The target, an archaeal DUF3783 domain-containing protein: MILLIGFRDDEVERIEEVLGEEVFSVGEGGLNREVSEVLSSPRDYHGYADVGGKFLIMHEIPGERVGEIVKGVKGVVGEVIPATTTPTSLRWRLSDLLEELKKEDEYFRSLRSPPNTS

The starting binder, a 117-residue nanobody: EVQLVESGGGLVQTGGSLRLSCTASGSIASINVMGWYRQVPGTQYELVAGIRGDYRTIYEDSVKGRFTISRDNAKNTLYLQMNSLKPEDTGMYYCAGVRPSDGEWSWGQGTQVTVSS

Backbone model:
Amino acid sequence: MILLIGFRDDEVERIEEVLGEEVFSVGEGGLNREVSEVLSSPRDYHGYADVGGKFLIMHEIPGERVGEIVKGVKGVVGEVIPATTTPTSLRWRLSDLLEELKKEDEYFRSLRSPPNTS
Amino acid sequence: EVQLVESGGGLVQTGGSLRLSCTASGSIASINVMGWYRQVPGTQYELVAGIRGDYRTIYEDSVKGRFTISRDNAKNTLYLQMNSLKPEDTGMYYCAGVRPSDGEWSWGQGTQVTVSS
Repeated sequence: MILLIGFRDDEVERIEEVLGEEVFSVGEGGLNREVSEVLSSPRDYHGYADVGGKFLIMHEIPGERVGEIVKGVKGVVGEVIPATTTPTSLRWRLSDLLEELKKEDEYFRSLRSPPNTS
Repeated sequence: EVQLVESGGGLVQTGGSLRLSCTASGSIASINVMGWYRQVPGTQYELVAGIRGDYRTIYEDSVKGRFTISRDNAKNTLYLQMNSLKPEDTGMYYCAGVRPSDGEWSWGQGTQVTVSS
């Protein structure tokens, strides 16, 4: 299952076309829910959320397919913060997971400019 | 604080291979963003490869296709497989990581890699 957070409707439609499979756009009503709850009823949380970025959450996706999905989404929007679900992250509130993913992405991007001090 | 210790460096001929290991004194799983850096004395540190989780990687352009970063949380180890080595790959290689929850960086002491022509 593929969740998109922070995407406009036209972007979501393009992504479905590129990937050839259904994706679920999650709105503000899903942000304070557990990730597992959103995944169980993704259409109940359909909408748009301005979360300061574009997030791609992949649940139960084969590893070789993950790379294809990320590449396809980047082809439409340029930048996305991807993640796969874990047993631990499924119990997080979606908003808390998105905040953690932002921090990870910032540190990952900062790897090219390591800190001058330990 | 997690202590990182590199191993697997050495002297190797051009075209050879080495596998670097970085073992943590604590759990490596809490350091979700990690990387390998290299330095020739008198130069700046260069990111060689980085990993987020076990699925998102980045490589310096000159090593792409020759080097592979990976991690094994069960063995508490980060790896760098280096193939088709060149004299330009010579340097001190450092393992580093950051815990996203508090932004704390950890660095190893380094392992020397020397590639002879």

The site centered on a target helix carrying Glu104, Tyr107, Phe108 and Leu111, with the Pro82 strand on one side and the Pro114 loop beyond its end. The nanobody met it with all three CDR loops and part of its framework. Numbering runs sequentially along each chain rather than following an antibody scheme. All structures and binding effects here were computed, not measured.

## Design 1: Ile58Asp

The binder's Ile58, in CDR2, rested against target Phe108. With Ile58Asp in place, the binder was predicted to roughly match the starting design, and the mutation was not kept. Aspartate still touched Phe108 and added a salt bridge to target Arg112, but the cost of pulling a charge out of water may have canceled the gain.

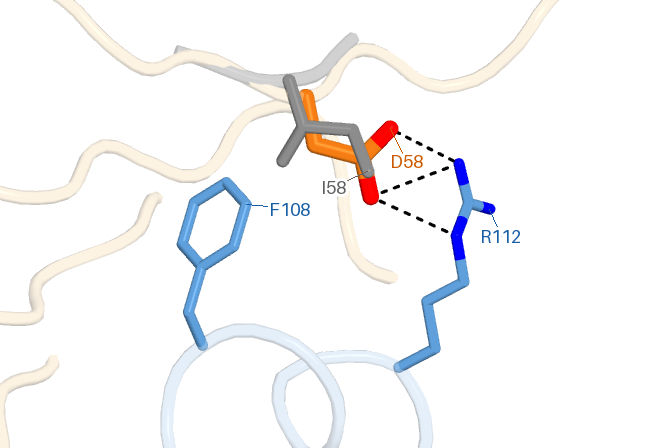
Ile58Asp beside target Phe108 and Arg112, with the old side chain in gray, the new one in orange and target residues in blue. Each close-up shows one of several predicted models, with close polar atoms joined by dashes; the text goes by what most predictions agree on, which may be fewer bonds.

## Design 2: Gly50Asn and Arg56Pro

In CDR2, Gly50 grazed target Phe108 and Leu111. Arg56 lay against target Pro82 and Phe108 and formed a salt bridge with Asp105, close to the positive Lys74 and Arg109. The pair seemed to diminish predicted affinity sharply and was dropped. No reliable binding pose emerged. Asparagine may have crowded the interface, or proline may have distorted the loop.

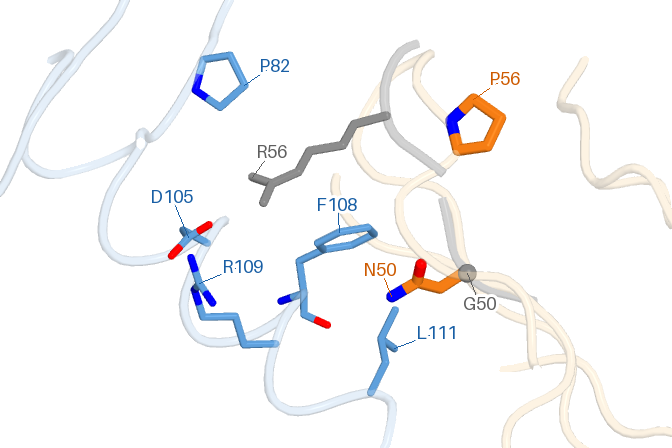
Gly50Asn and Arg56Pro laid onto the earlier pose, near target Pro82, Asp105, Phe108, Arg109 and Leu111.

## Design 3: Asn32Pro and Ile58Gln

Asn32, in CDR1, hydrogen-bonded to target Glu104, while Ile58 touched target Phe108. Following these mutations, the target was expected to be bound better, making this the best design so far.

Pro32 kept contact with Glu104 without the hydrogen bond. Gln58 stayed against Phe108 and hydrogen-bonded to both its backbone and target Arg112, which suits a neutral amide that can donate and accept. The binder's Tyr55 also gained a bond to the target's Pro82 backbone. Neither mutation was tested alone, so the credit cannot be divided.

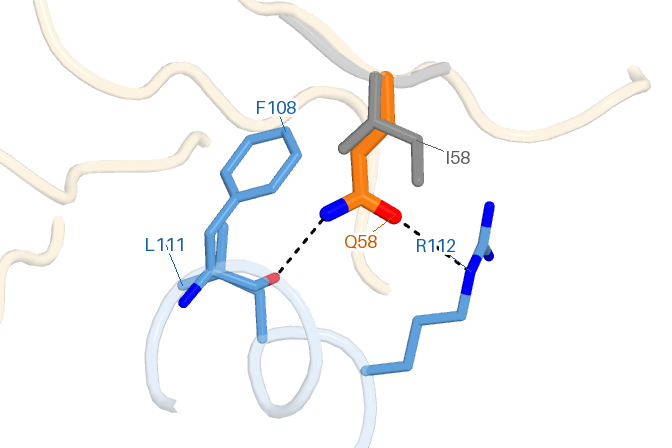
Ile58Gln with target Phe108, Leu111 and Arg112.

## Design 4: Val98Ala

Val98, in CDR3, leaned on target Tyr107. Where Val98Ala was made, computed affinity fell, so valine stayed. Alanine still reached Tyr107, but its lone methyl group probably covered less of the ring.

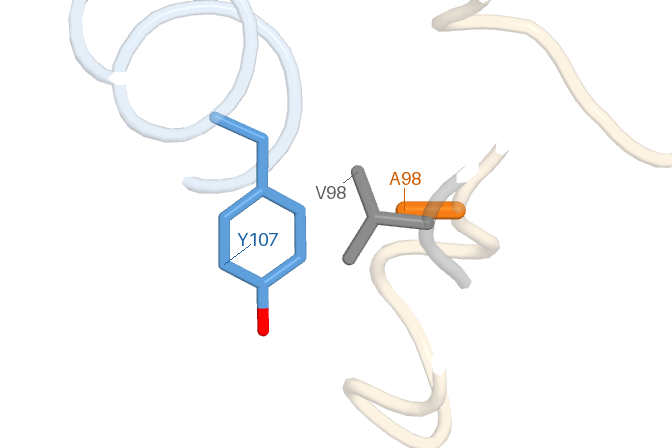
Val98Ala next to target Tyr107.

## Design 5: Val33Phe

Val33, in CDR1, sat among target Glu104, Tyr107, Phe108 and Leu111. With Val33Phe in place, the modelled binder fell far short of the best design so far, and the mutation was discarded. The complex could not be modelled with confidence. A phenyl ring was probably too large for a space enclosed by that many neighbors.

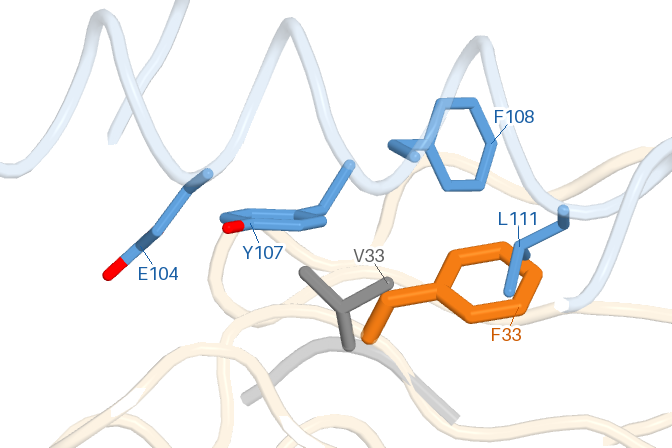
Val33Phe laid onto the earlier pose, among target Glu104, Tyr107, Phe108 and Leu111.

## Design 6: Tyr55Phe and Pro100Val

Tyr55, in CDR2, touched target Val66, Pro82, Ala83 and Thr84 and hydrogen-bonded to the Pro82 backbone. Pro100, in CDR3, touched target Lys103 and Glu104. The pair seemed to enhance predicted affinity, and both were carried forward.

Phe55 lost the hydrogen bond but kept the same neighbors, a largely nonpolar patch suited to a plain ring. Val100 added target Glu100 and Tyr107 to its contacts, and the binder's Tyr45 reached target Thr117. Either mutation, or both, could explain the gain.

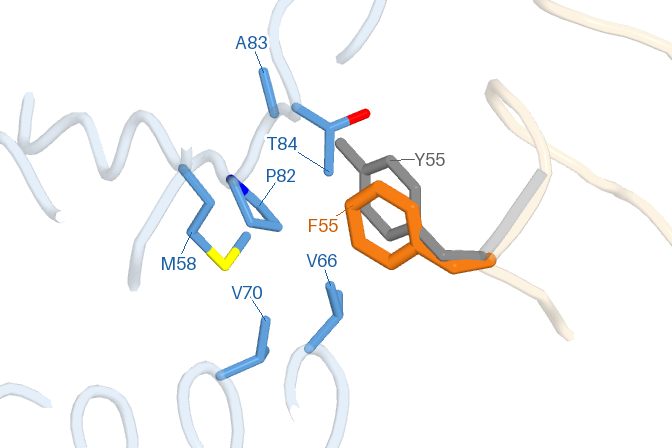
Tyr55Phe with target Met58, Val66, Val70, Pro82, Ala83 and Thr84.

## Design 7: Val33Phe

In the updated binder, Val33 still nestled against target Glu104, Tyr107, Phe108 and Leu111. Following Val33Phe, the target was predicted to be bound far worse than by the best design so far, and valine remained. Again there was no trustworthy pose, suggesting that the changes elsewhere had made no room for a ring.

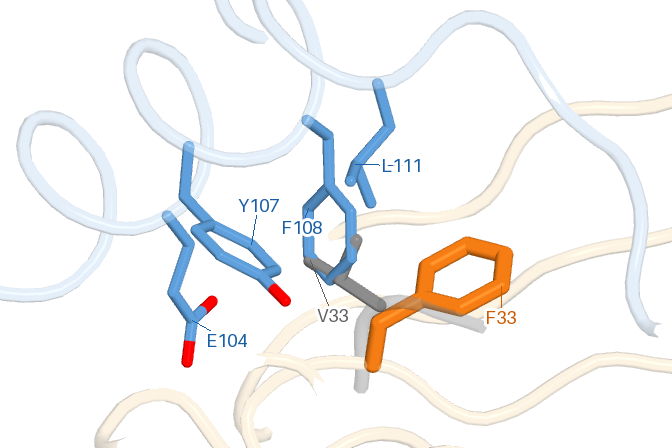
Val33Phe with target Glu104, Tyr107, Phe108 and Leu111.

## Design 8: Ile51Leu

Ile51, in CDR2, made only glancing contact with target Phe108 and Leu111. Where Ile51Leu was made, predicted affinity was about preserved, and the mutation was not adopted. Leucine was just as peripheral, so swapping one similar hydrophobic residue for another probably changed little for the target.

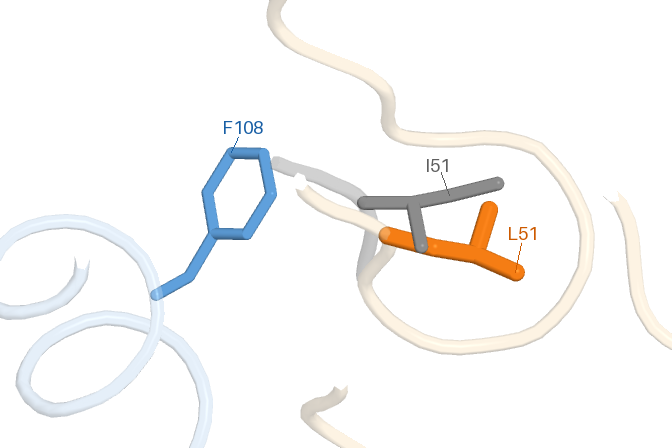
Ile51Leu near target Phe108.

## Design 9: Trp105Gly

The binder's Trp105, in CDR3, lay against target Leu111, Pro114 and Pro115. With Trp105Gly in place, the binder was predicted to underperform the best design so far by a wide margin, and it was set aside.

Glycine only brushed the target loop from Pro115 to Thr117. The binder's framework gained contacts with that loop, but its Gln58 and Tyr59 lost hydrogen bonds to target Arg112. Removing the ring likely left a nonpolar patch uncovered and let the interface shift.

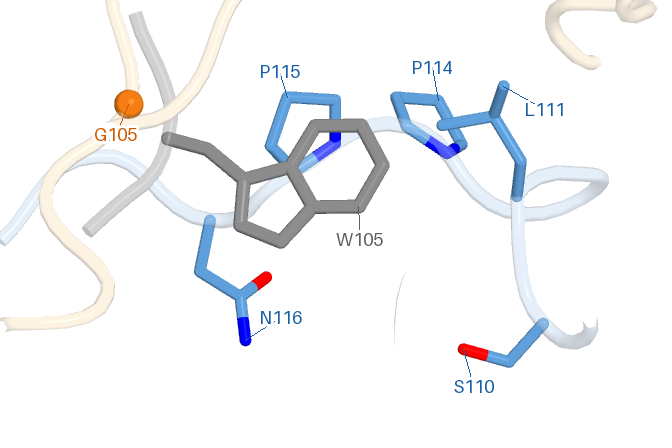
Trp105Gly with target Ser110, Leu111, Pro114, Pro115 and Asn116.

## Design 10: Pro32Phe

The binder's Pro32 rested on target Glu104. Pro32Phe seemed to diminish computed affinity and was not kept. Phenylalanine touched the same glutamate without finding another partner, while the binder's Val100 lost contact with target Glu100. A large nonpolar ring may be a poor match for this acidic spot.

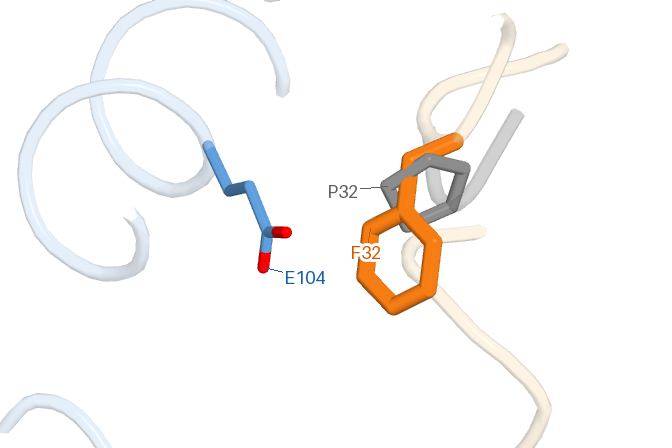
Pro32Phe beside target Glu104.

## Design 11: Trp105Tyr

The binder's Trp105 covered target Leu111, Pro114 and Pro115. Following Trp105Tyr, the target was expected to be bound better, and this became the best design so far. Tyrosine kept those contacts, and the backbone of the binder's Gly103 gained a hydrogen bond to target Tyr107. Aromatic rings stack well on prolines, and the smaller one may have let CDR3 settle closer.

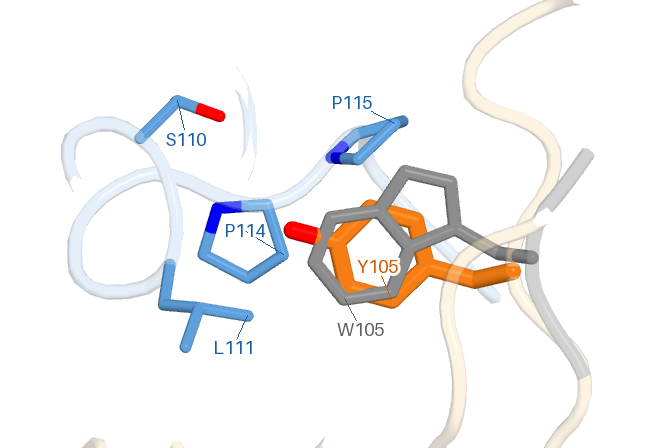
Trp105Tyr with target Ser110, Leu111, Pro114 and Pro115.

## Design 12: Arg56Tyr

The binder's Arg56 touched target Pro82 and Phe108 and paired with Asp105, but also sat near the positive Arg109. Where Arg56Tyr was made, predicted affinity climbed, and the mutation was carried forward.

Tyrosine gave up the salt bridge, kept Pro82 and Phe108, and both touched and hydrogen-bonded to target Lys74. A neutral ring with a polar tip probably suited this mixed surface because it offered packing without charge repulsion.

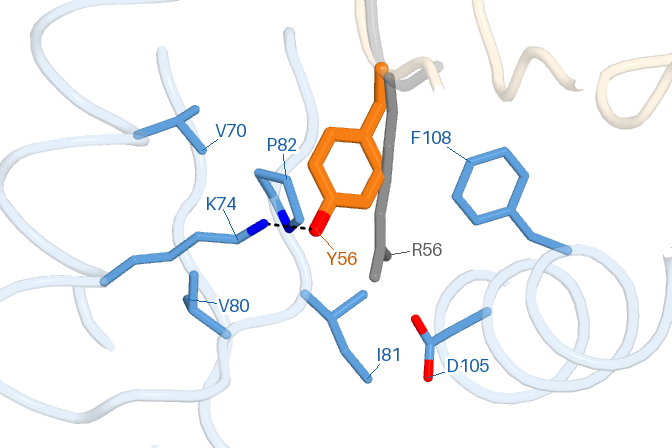
Arg56Tyr with target Lys74, Pro82, Asp105 and Phe108.

## Design 13: Val33Tyr and Tyr105Ile

The binder's Val33 contacted target Glu104, Tyr107, Phe108 and Leu111, and its Tyr105 contacted target Leu111, Pro114 and Pro115. With both mutations in place, the modelled binder did far worse than the best design so far, and neither was kept. Its pose was unresolved. The Val33Phe results make crowding at position 33 a likely cause, though losing the ring at 105 may also have hurt.

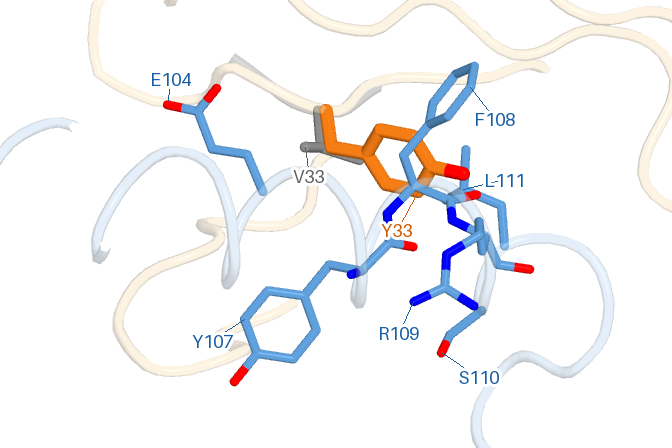
Val33Tyr laid onto the earlier pose, near target Glu104, Tyr107, Phe108 and Leu111.

## Design 14: Pro32Arg

The binder's Pro32 had target Glu104 as its only contact. Pro32Arg seemed to leave predicted affinity about intact, so proline stayed. Arginine formed a salt bridge with Glu104, but immobilizing a long, well-hydrated side chain may have cost as much as the bridge returned.

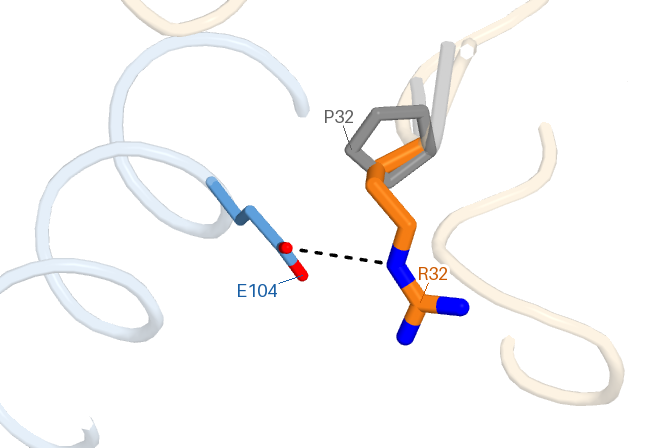
Pro32Arg beside target Glu104.

## Design 15: Phe55Leu and Tyr59Asn

The binder's Phe55 spanned target Met58, Val66, Pro82, Ala83 and Thr84, while its Tyr59 bonded to target Arg112 through the backbone. Following these mutations, the target was predicted to be bound worse, and both were dropped. Asn59 kept the backbone bond, but Leu55 reached only Pro82 and Ala83. That lost packing is the likelier cause, although the mutations were not separated.

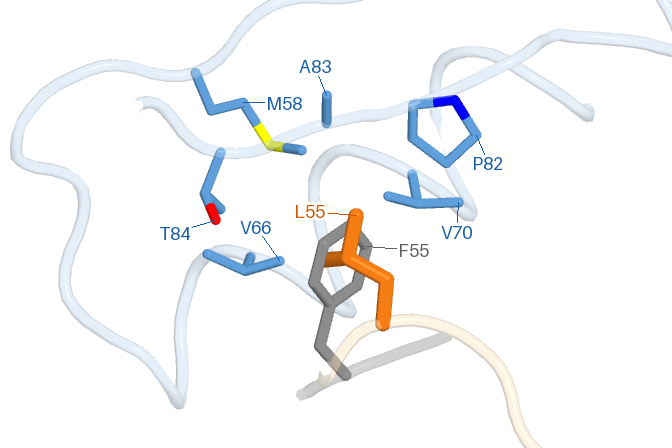
Phe55Leu with target Met58, Val66, Val70, Pro82, Ala83 and Thr84.

## Design 16: Arg52Tyr and Tyr105Phe

Arg52, in CDR2, formed a salt bridge with target Glu104, hydrogen-bonded to the Pro82 backbone and touched Phe108. The binder's Tyr105 covered target Leu111, Pro114 and Pro115. Where both mutations were made, computed affinity plunged, and neither was retained.

Tyr52 hydrogen-bonded to Glu104 but lost the salt bridge and arginine's other partners. Phe105 held only Leu111, and the binder's bonds to target Arg112 disappeared. Losing arginine's link between helix and strand could explain much of this, but both positions shed contacts.

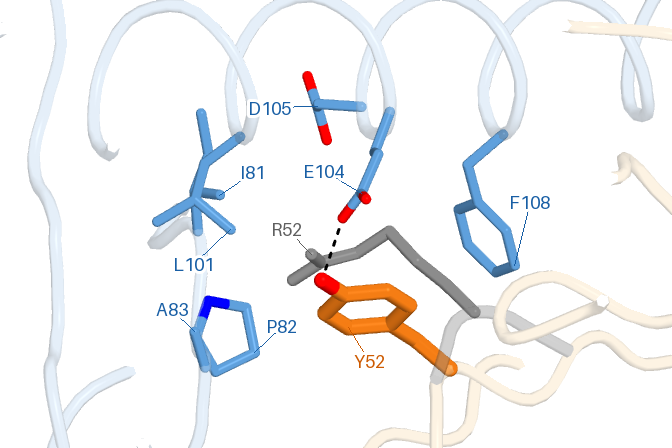
Arg52Tyr with target Pro82, Glu104, Asp105 and Phe108.

## Design 17: Tyr105Pro

The binder's Tyr105 lay across target Leu111, Pro114 and Pro115. With Tyr105Pro in place, the binder was predicted to trail the best design so far badly, and the mutation was discarded. Proline merely skimmed target Tyr107, and the binder's Gly103 lost its bond to that residue. Proline probably lacked the reach of an aromatic side chain and may also have bent CDR3.

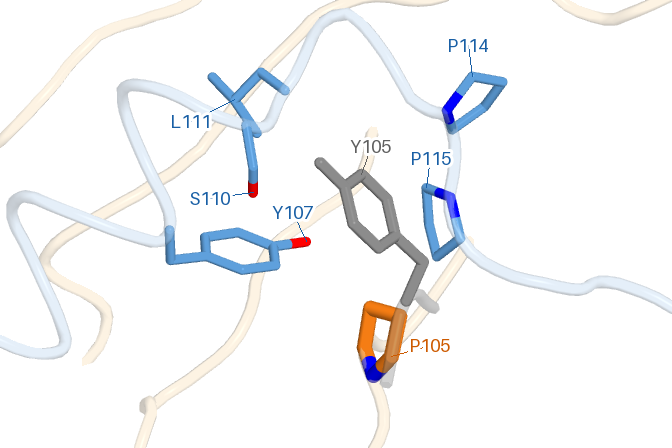
Tyr105Pro with target Tyr107, Leu111, Pro114 and Pro115.

## What the predictions favor

Design 12 was the best overall, combining Asn32Pro, Tyr55Phe, Arg56Tyr, Ile58Gln, Pro100Val and Trp105Tyr. It had a confidently modelled interface and was predicted to bind far better than the starting nanobody.

Its sequence: EVQLVESGGGLVQTGGSLRLSCTASGSIASIPVMGWYRQVPGTQYELVAGIRGDFYTQYEDSVKGRFTISRDNAKNTLYLQMNSLKPEDTGMYYCAGVRVSDGEYSWGQGTQVTVSS

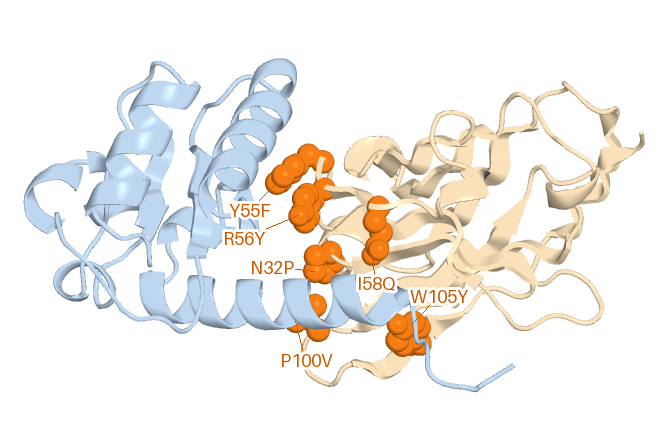
The final complex, with the target in pale blue, the binder in pale orange and side chains that differ from the start as orange spheres.

The predictions favor compact hydrophobic residues against the target helix, with valine at binder positions 33 and 98, and aromatic rings around it. Tyrosine did best at 105, over target Leu111, Pro114 and Pro115, and at 56, between target Lys74, Pro82 and Phe108. With less certainty, because they changed only alongside other mutations, the predictions support Phe55 on the target's Val66 and Pro82 patch, Val100 by target Tyr107, Gln58 bonding to target Phe108 and Arg112, and Arg52 linking target Glu104 to Pro82.

They argue against rings at binder positions 32 and 33, trimming 98 to alanine, and glycine or proline at 105. New salt bridges at 32 and 58 brought no clear predicted gain, so this target appears to reward close fit and neutral hydrogen bonds more than added charge.